The binder covered a surface made of two neighbouring helices, the short loop between them, and a third helical stretch farther along the chain. That surface belonged to an HTH-like domain-containing protein from Phocaeicola vulgatus, and the binder was a nanobody. All structures and binding outcomes here were predicted rather than measured.

Target: MNIDELAQKLEKMFNSGENKNAMTQLFMIIYYDEITRLCQKEFYSINSFCRTLQEKAHLSGKTYYIELRKGYKLAKYVKVRTEYINHW

Starting nanobody: QVQLQESGGGLVQAGGSLRLSCAASGNTLSILFTGWYRQAPGKEREFVAGISSGGYTKYADSVKGRFTISRDNAKNTVYLQMNSLKPEDTAVYYCAVVTIDPSSDGDEGEYWGQGTQVTVSS

Co-folded model of the target and the binder:
């Protein structure tokens, strides 16, 4: 999965009608392994990846990359409930 | 927190070789990739080579075929083998790491060594 495909998934969750900060963090938790692999392959820092993803997903604020980073940091401590893994 | 120590710089004749080392300590399991950068006097710092924790490598065009980046995971050390050195390779060489757990202290999970001088005489 490339960054454009990930951005499309983020945009869908962001515009789901749920809380935008929560969906932004949840996205990073769901796609943690894929994002880590892509950053390794393409030599993104996590911050540069999050900034690029915010722009490509057309998020409505300039600071959502901060919520993406928060979700990424949380991901190693949590698991997503199975009913929400493929919900969006 | 990652601390970096570069070594292996020095003076060498054109056509010669050097091997730079970047030894990492601290939270080394968080390293996403390690890069070598260089800065010549009066020039901007430029990327030279990088290696990711997944084993991907990347090189600047100016060093392809001459420089090889590698990693010894047991020693937490990244090497830059520099062959066929040219006077244009003269610079201070820096290693830097990017971590997967960005620091809350604002540096985007990026840590730099102090640099090592490489001087290539003609």

Numbering runs sequentially along each chain, not by an antibody scheme. At the start, the nanobody's CDR1 and CDR2 gathered around target Q40 and F43, while CDR3 reached toward S45, I46, N47, Y72 and K76. Every replacement was made in the nanobody, on the best design so far, the incumbent.

The first variant was F33->I + I51->Y + Y56->E + V98->L. F33 had rested on target F43 and Y44, I51 had grazed F43, Y56 had covered Q40, K41 and F43, and V98 had met S45. Following these replacements, the nanobody was predicted to bind far more weakly. No reliable pose emerged, though removing two aromatic rings from around F43 was a plausible cause.

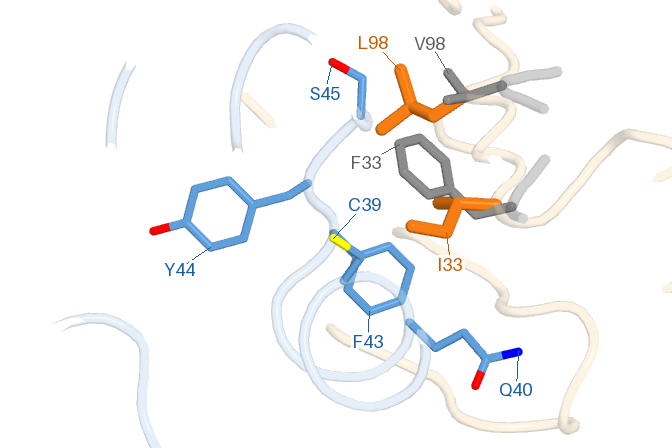
F33->I and V98->L near target Q40, F43, Y44 and S45, with old side chains gray, new ones orange and target residues blue. Only one of the repeated predictions is pictured each time, with dashes for its possible hydrogen bonds; the text counts only contacts that most of the models share.

V98->F + P102->L changed two CDR3 residues that had touched target S45 and I46, respectively. In silico, the pair raised affinity greatly, and this variant became the incumbent. F98 stayed on S45, while L102 reached R69 and K73, although Y56 slipped off Q40. Leucine probably suited the aliphatic stems of those two basic residues, but the larger side chain at 98 may also have contributed.

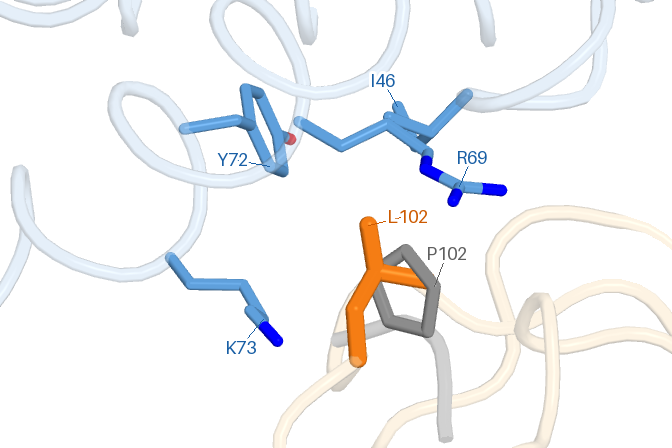
P102->L beside target I46, R69, Y72 and K73.

L32->F + F33->V altered CDR1, where L32 lay against target C39, Q40 and I46, and F33 against F43, Y44 and S45. Modeling suggested a large loss of affinity. F32 kept the same partners, but V33 held only F43, and S52 lost its hydrogen bond to the Q40 backbone. New contacts from F98 and E110 did not compensate, perhaps because the redistributed bulk unsettled the fit around Q40.

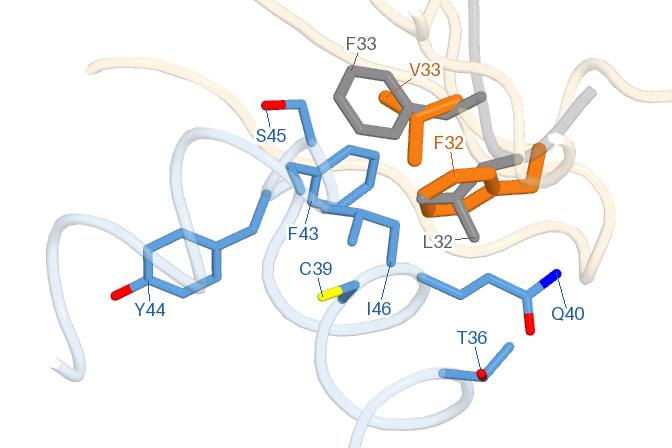
L32->F and F33->V near target C39, Q40, F43, Y44 and I46.

In S52->A + G54->A, the CDR2 serine had bonded to the target's Q40 backbone and touched Q40 and F43, while the glycine had only brushed Q40. The pair made predicted binding stronger and was carried forward. A52 kept both packing contacts, the A54 backbone bonded to Q40, and Y56 returned to Q40, although S53 gave up a hydrogen bond there. The alanines may have settled the loop more snugly around the glutamine.

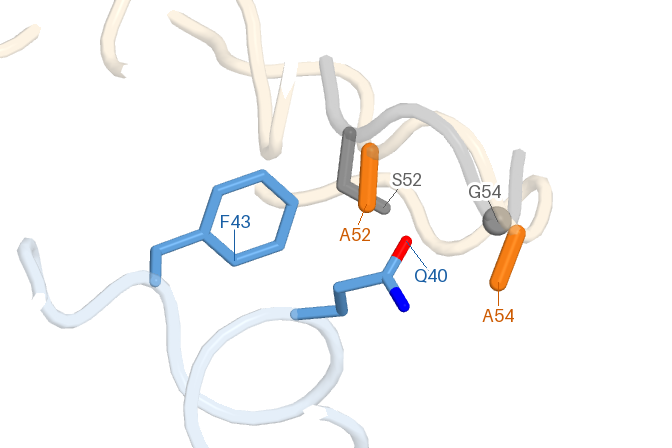
S52->A and G54->A beside target Q40 and F43.

G50->E + Y56->H replaced a glycine at the edge of target F43 and the tyrosine spanning Q40, K41 and F43. With these changes, the nanobody was expected to bind much more weakly. It could not be placed with confidence. A carboxylate beside the phenyl ring could have been costly, as could the smaller, more polar ring at 56.

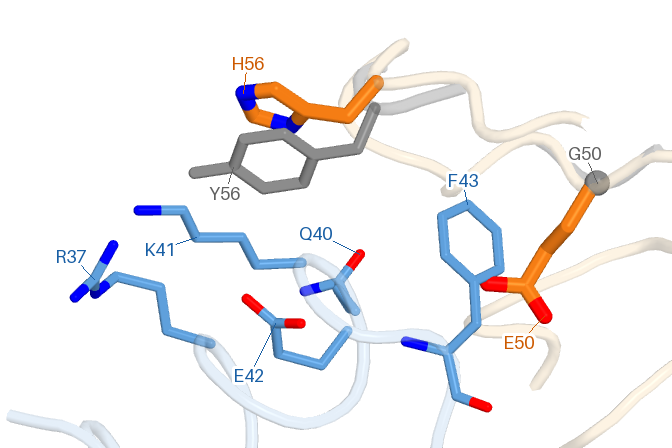
G50->E and Y56->H near target Q40, K41 and F43, with the variant laid onto the earlier design's pose.

A52->V + I100->L involved the alanine against target Q40 and F43 and an isoleucine lightly touching Y32, T36, I46 and Y72. In silico, affinity fell sharply. V52 kept its partners and L100 remained peripheral, but both A54 and Y56 lost their hold on Q40. The branched valine may have wedged CDR2 away from the helix.

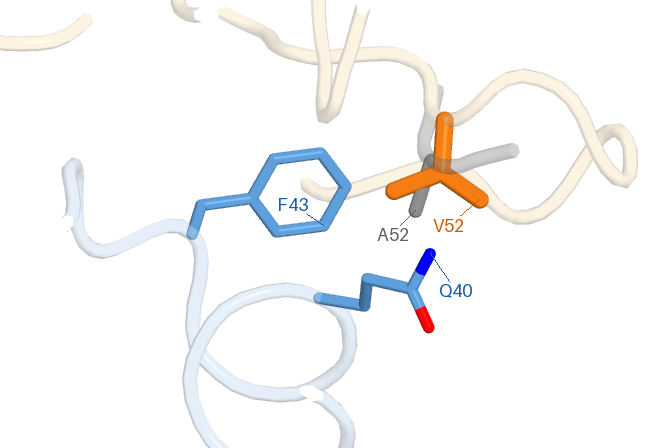
A52->V beside target Q40 and F43.

T57->F + E108->D changed a threonine that skimmed target F43 and a glutamate then paired with R69. Modeling suggested that the nanobody retained about the same affinity, and the incumbent stayed. F57 hardly engaged F43, while D108 preserved the salt bridge and leaned against R69. Either acid apparently had enough reach.

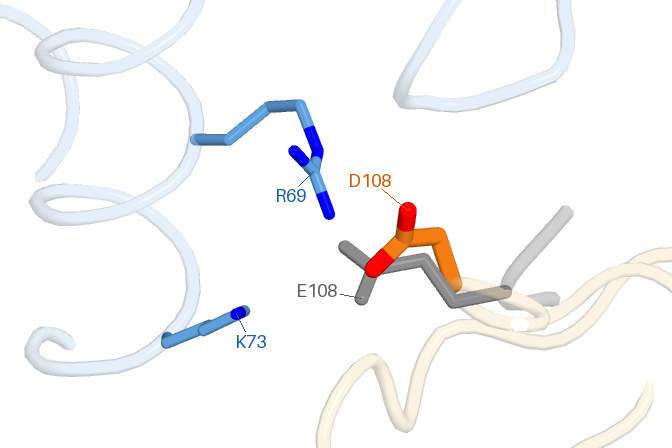
E108->D near target R69 and K73.

F98->G + I100->T + L102->I + S104->D reworked CDR3. F98 had rested on target S45, I100 had loosely bordered Y72 and its neighbours, L102 had touched I46, R69 and K73, and S104 had lacked a lasting partner. The set made computed binding weaker. T100 met Y72, I102 kept the leucine's contacts and D104 formed a salt bridge with K73, but G98 no longer held the target. The new charge pair possibly could not repay the missing ring.

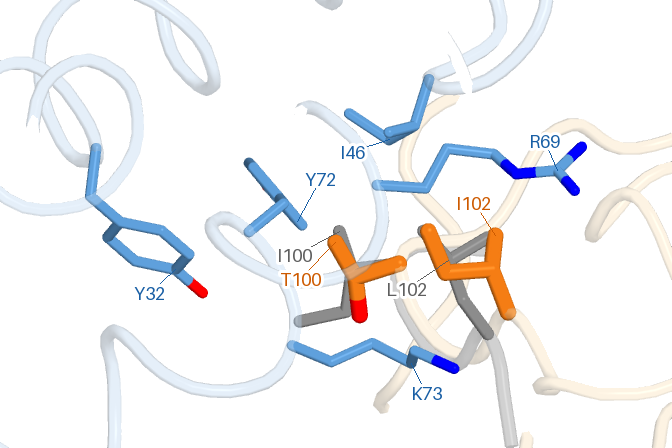
L102->I and I100->T near target I46, R69, Y72 and K73.

G50->Y + Y56->L put a ring where glycine had grazed target F43 and removed the one covering Q40, K41 and F43. Afterward, the nanobody was predicted to bind far more weakly. Y50 met F43 and L56 kept K41 and F43, but positions 52, 54 and 56 all lost Q40, with only S53 gaining a bond to it. Moving the bulk seemed to have displaced CDR2.

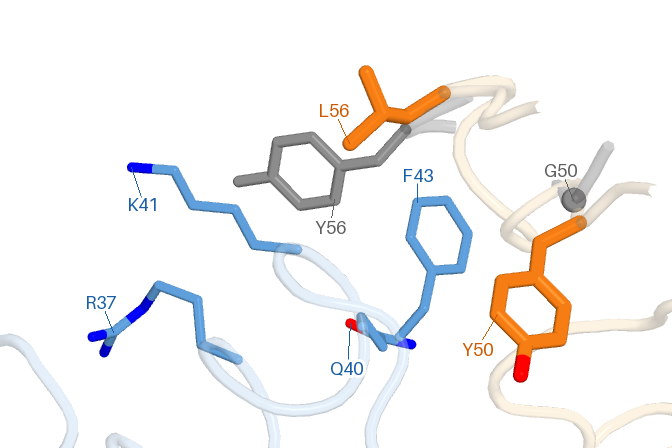
Y56->L and G50->Y near target Q40, K41 and F43.

Y56->N + T99->G + I100->L + L102->F changed that same tyrosine, two residues lightly touching target I46, and the leucine against I46, R69 and K73. In silico, this lowered affinity substantially. N56 bonded to the Q40 backbone, S53 bonded to Q40 as A54 let go, and L100 met Y72, but F102 found no persistent partner. Hydrogen bonds were probably a poor exchange for the packing lost at 56 and 102.

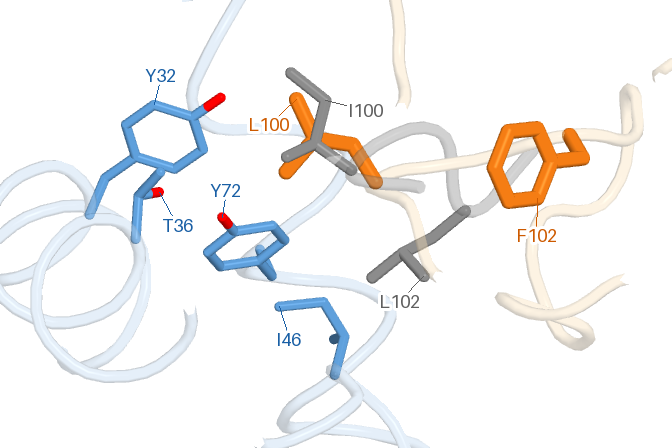
L102->F and I100->L near target Y32, T36, I46 and Y72, with the old binder laid onto the new pose.

A52->Y + E108->M replaced the alanine against target Q40 and F43 and the acid paired with R69. Modeling suggested a steep drop in affinity. There was no trustworthy pose to inspect, but tyrosine was probably too large for the alanine's space, and methionine could not form the salt bridge.

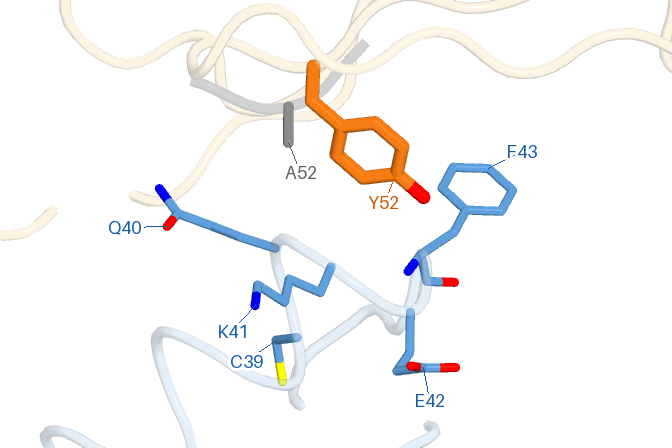
A52->Y near target Q40, K41 and F43.

F33->Y + Y56->D changed both rings flanking target F43, the first also touching Y44 and S45, the second Q40 and K41. The pair made predicted binding much weaker. Y33 added a hydrogen bond to the F43 backbone and S53 one to Q40, but D56 scarcely reached F43, and A52 and A54 lost Q40. Aspartate formed no salt bridge with K41, suggesting that this spot rewarded coverage more than charge.

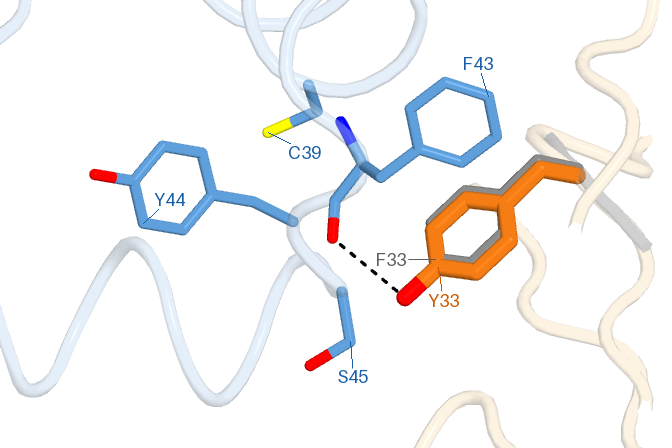
F33->Y beside target F43, Y44 and S45.

A52->E + S53->R introduced charges where alanine had touched target Q40 and F43 and the serine's backbone had bonded to Q40. Following this, the nanobody was expected to bind far more weakly. Its placement was uncertain, but two long, charged side chains may have been hard to accommodate in so close a fit.

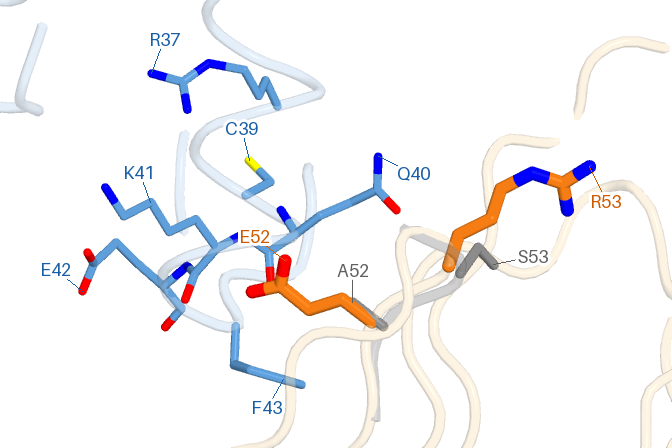
A52->E and S53->R near target Q40, K41 and F43, with the variant laid onto the earlier design's pose.

F33->P + G50->Y + Y56->L + T99->S altered three residues around target F43 and a threonine brushing I46. In silico, affinity dropped heavily, and no dependable pose was found. The replacements at 50 and 56 had already fared badly together, and proline may have further distorted CDR1.

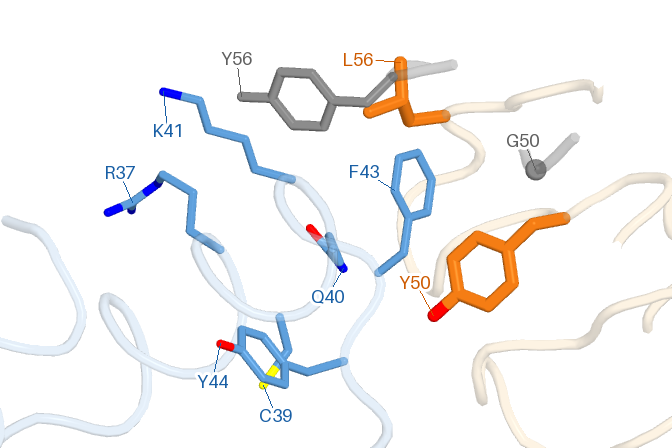
Y56->L and G50->Y near target Q40, K41, F43 and Y44.

In L29->S + F33->T + T57->I + S103->G, F33 had covered target F43, Y44 and S45, T57 had skimmed F43, and L29 and S103 had made no lasting contact. Modeling suggested that the nanobody gained affinity, and this became the incumbent. T33 touched Q40 and F43, and the G103 backbone bonded to K73, while S29 stayed clear and I57 remained marginal. Framework F47 reached F43, S53 bonded to Q40, and K58 formed a salt bridge with E42. Smaller side chains may have let the nanobody reseat, but valine at 33 had brought no such gain in its variant, so the credit belonged to the set.

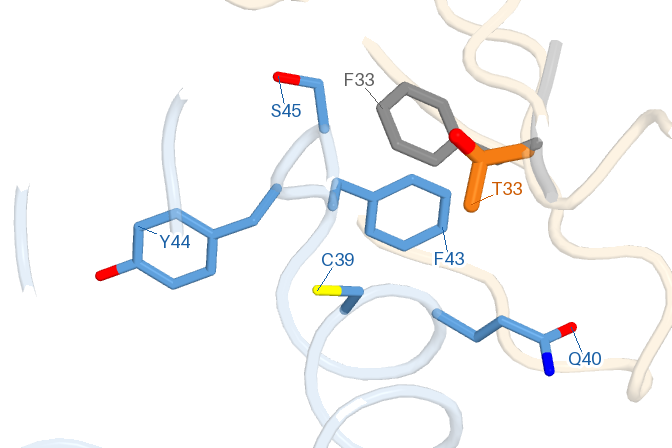
F33->T near target Q40, F43, Y44 and S45.

L32->Y + I51->L + F98->V + L102->W changed residues that had met target T36 and Q40, the edge of F43, Y44 and S45, and I46, R69 and K73, respectively. The set made computed binding much weaker. Y32 touched C39 and Q40, L51 stayed marginal, V98 lost contact and W102 shifted to Y72. Although I100 and E108 gained contacts around I46, both F47 and Y56 left F43, suggesting that the whole nanobody had moved.

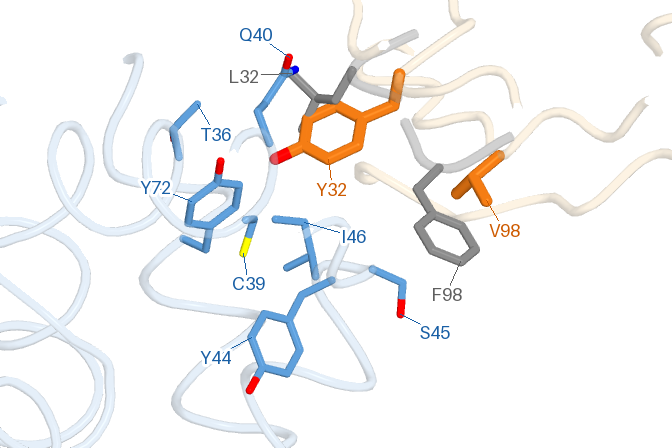
L32->Y and F98->V near target T36, Q40, Y44 and S45.

The best design overall therefore carried L29->S + F33->T + S52->A + G54->A + T57->I + V98->F + P102->L + S103->G. Its modelled interface was confident, and its predicted binding was far stronger than at the start.

Final nanobody: QVQLQESGGGLVQAGGSLRLSCAASGNTSSILTTGWYRQAPGKEREFVAGIASAGYIKYADSVKGRFTISRDNAKNTVYLQMNSLKPEDTAVYYCAVFTIDLGSDGDEGEYWGQGTQVTVSS

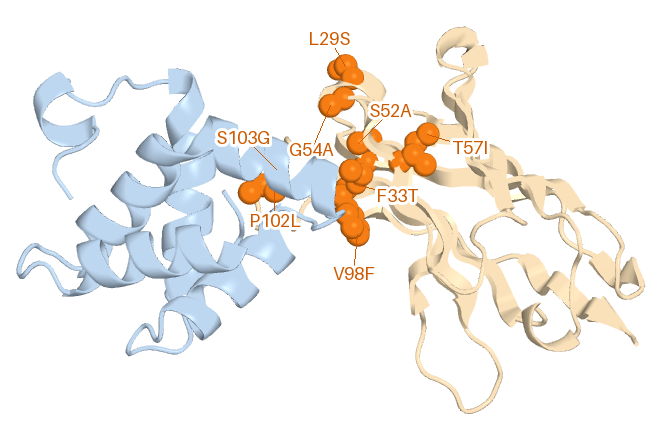
The final complex, with the target pale blue, the nanobody pale orange and side chains differing from the start as orange spheres.

The predictions favored a close fit around target Q40 and F43, with small nanobody residues at 50, 52 and 54 and tyrosine at 56. Threonine served at 33, F47 helped enclose F43, and K58 paired with E42. Across the rest of the site, they favored phenylalanine at 98 over target Y44 and S45, leucine at 102 against I46, R69 and K73, and isoleucine at 100 by Y72. The backbone of glycine 103 bonded to K73, and E108 and E110 to N47 and S45.

The things to avoid were bulk or charge at 50 and 52, loss of Y56, aromatic rings at 32 or 102, and a small residue at 98. Since no replacement was tested alone, these remained inferences from combinations, but an added hydrogen bond or salt bridge seldom made up for lost packing in the predictions.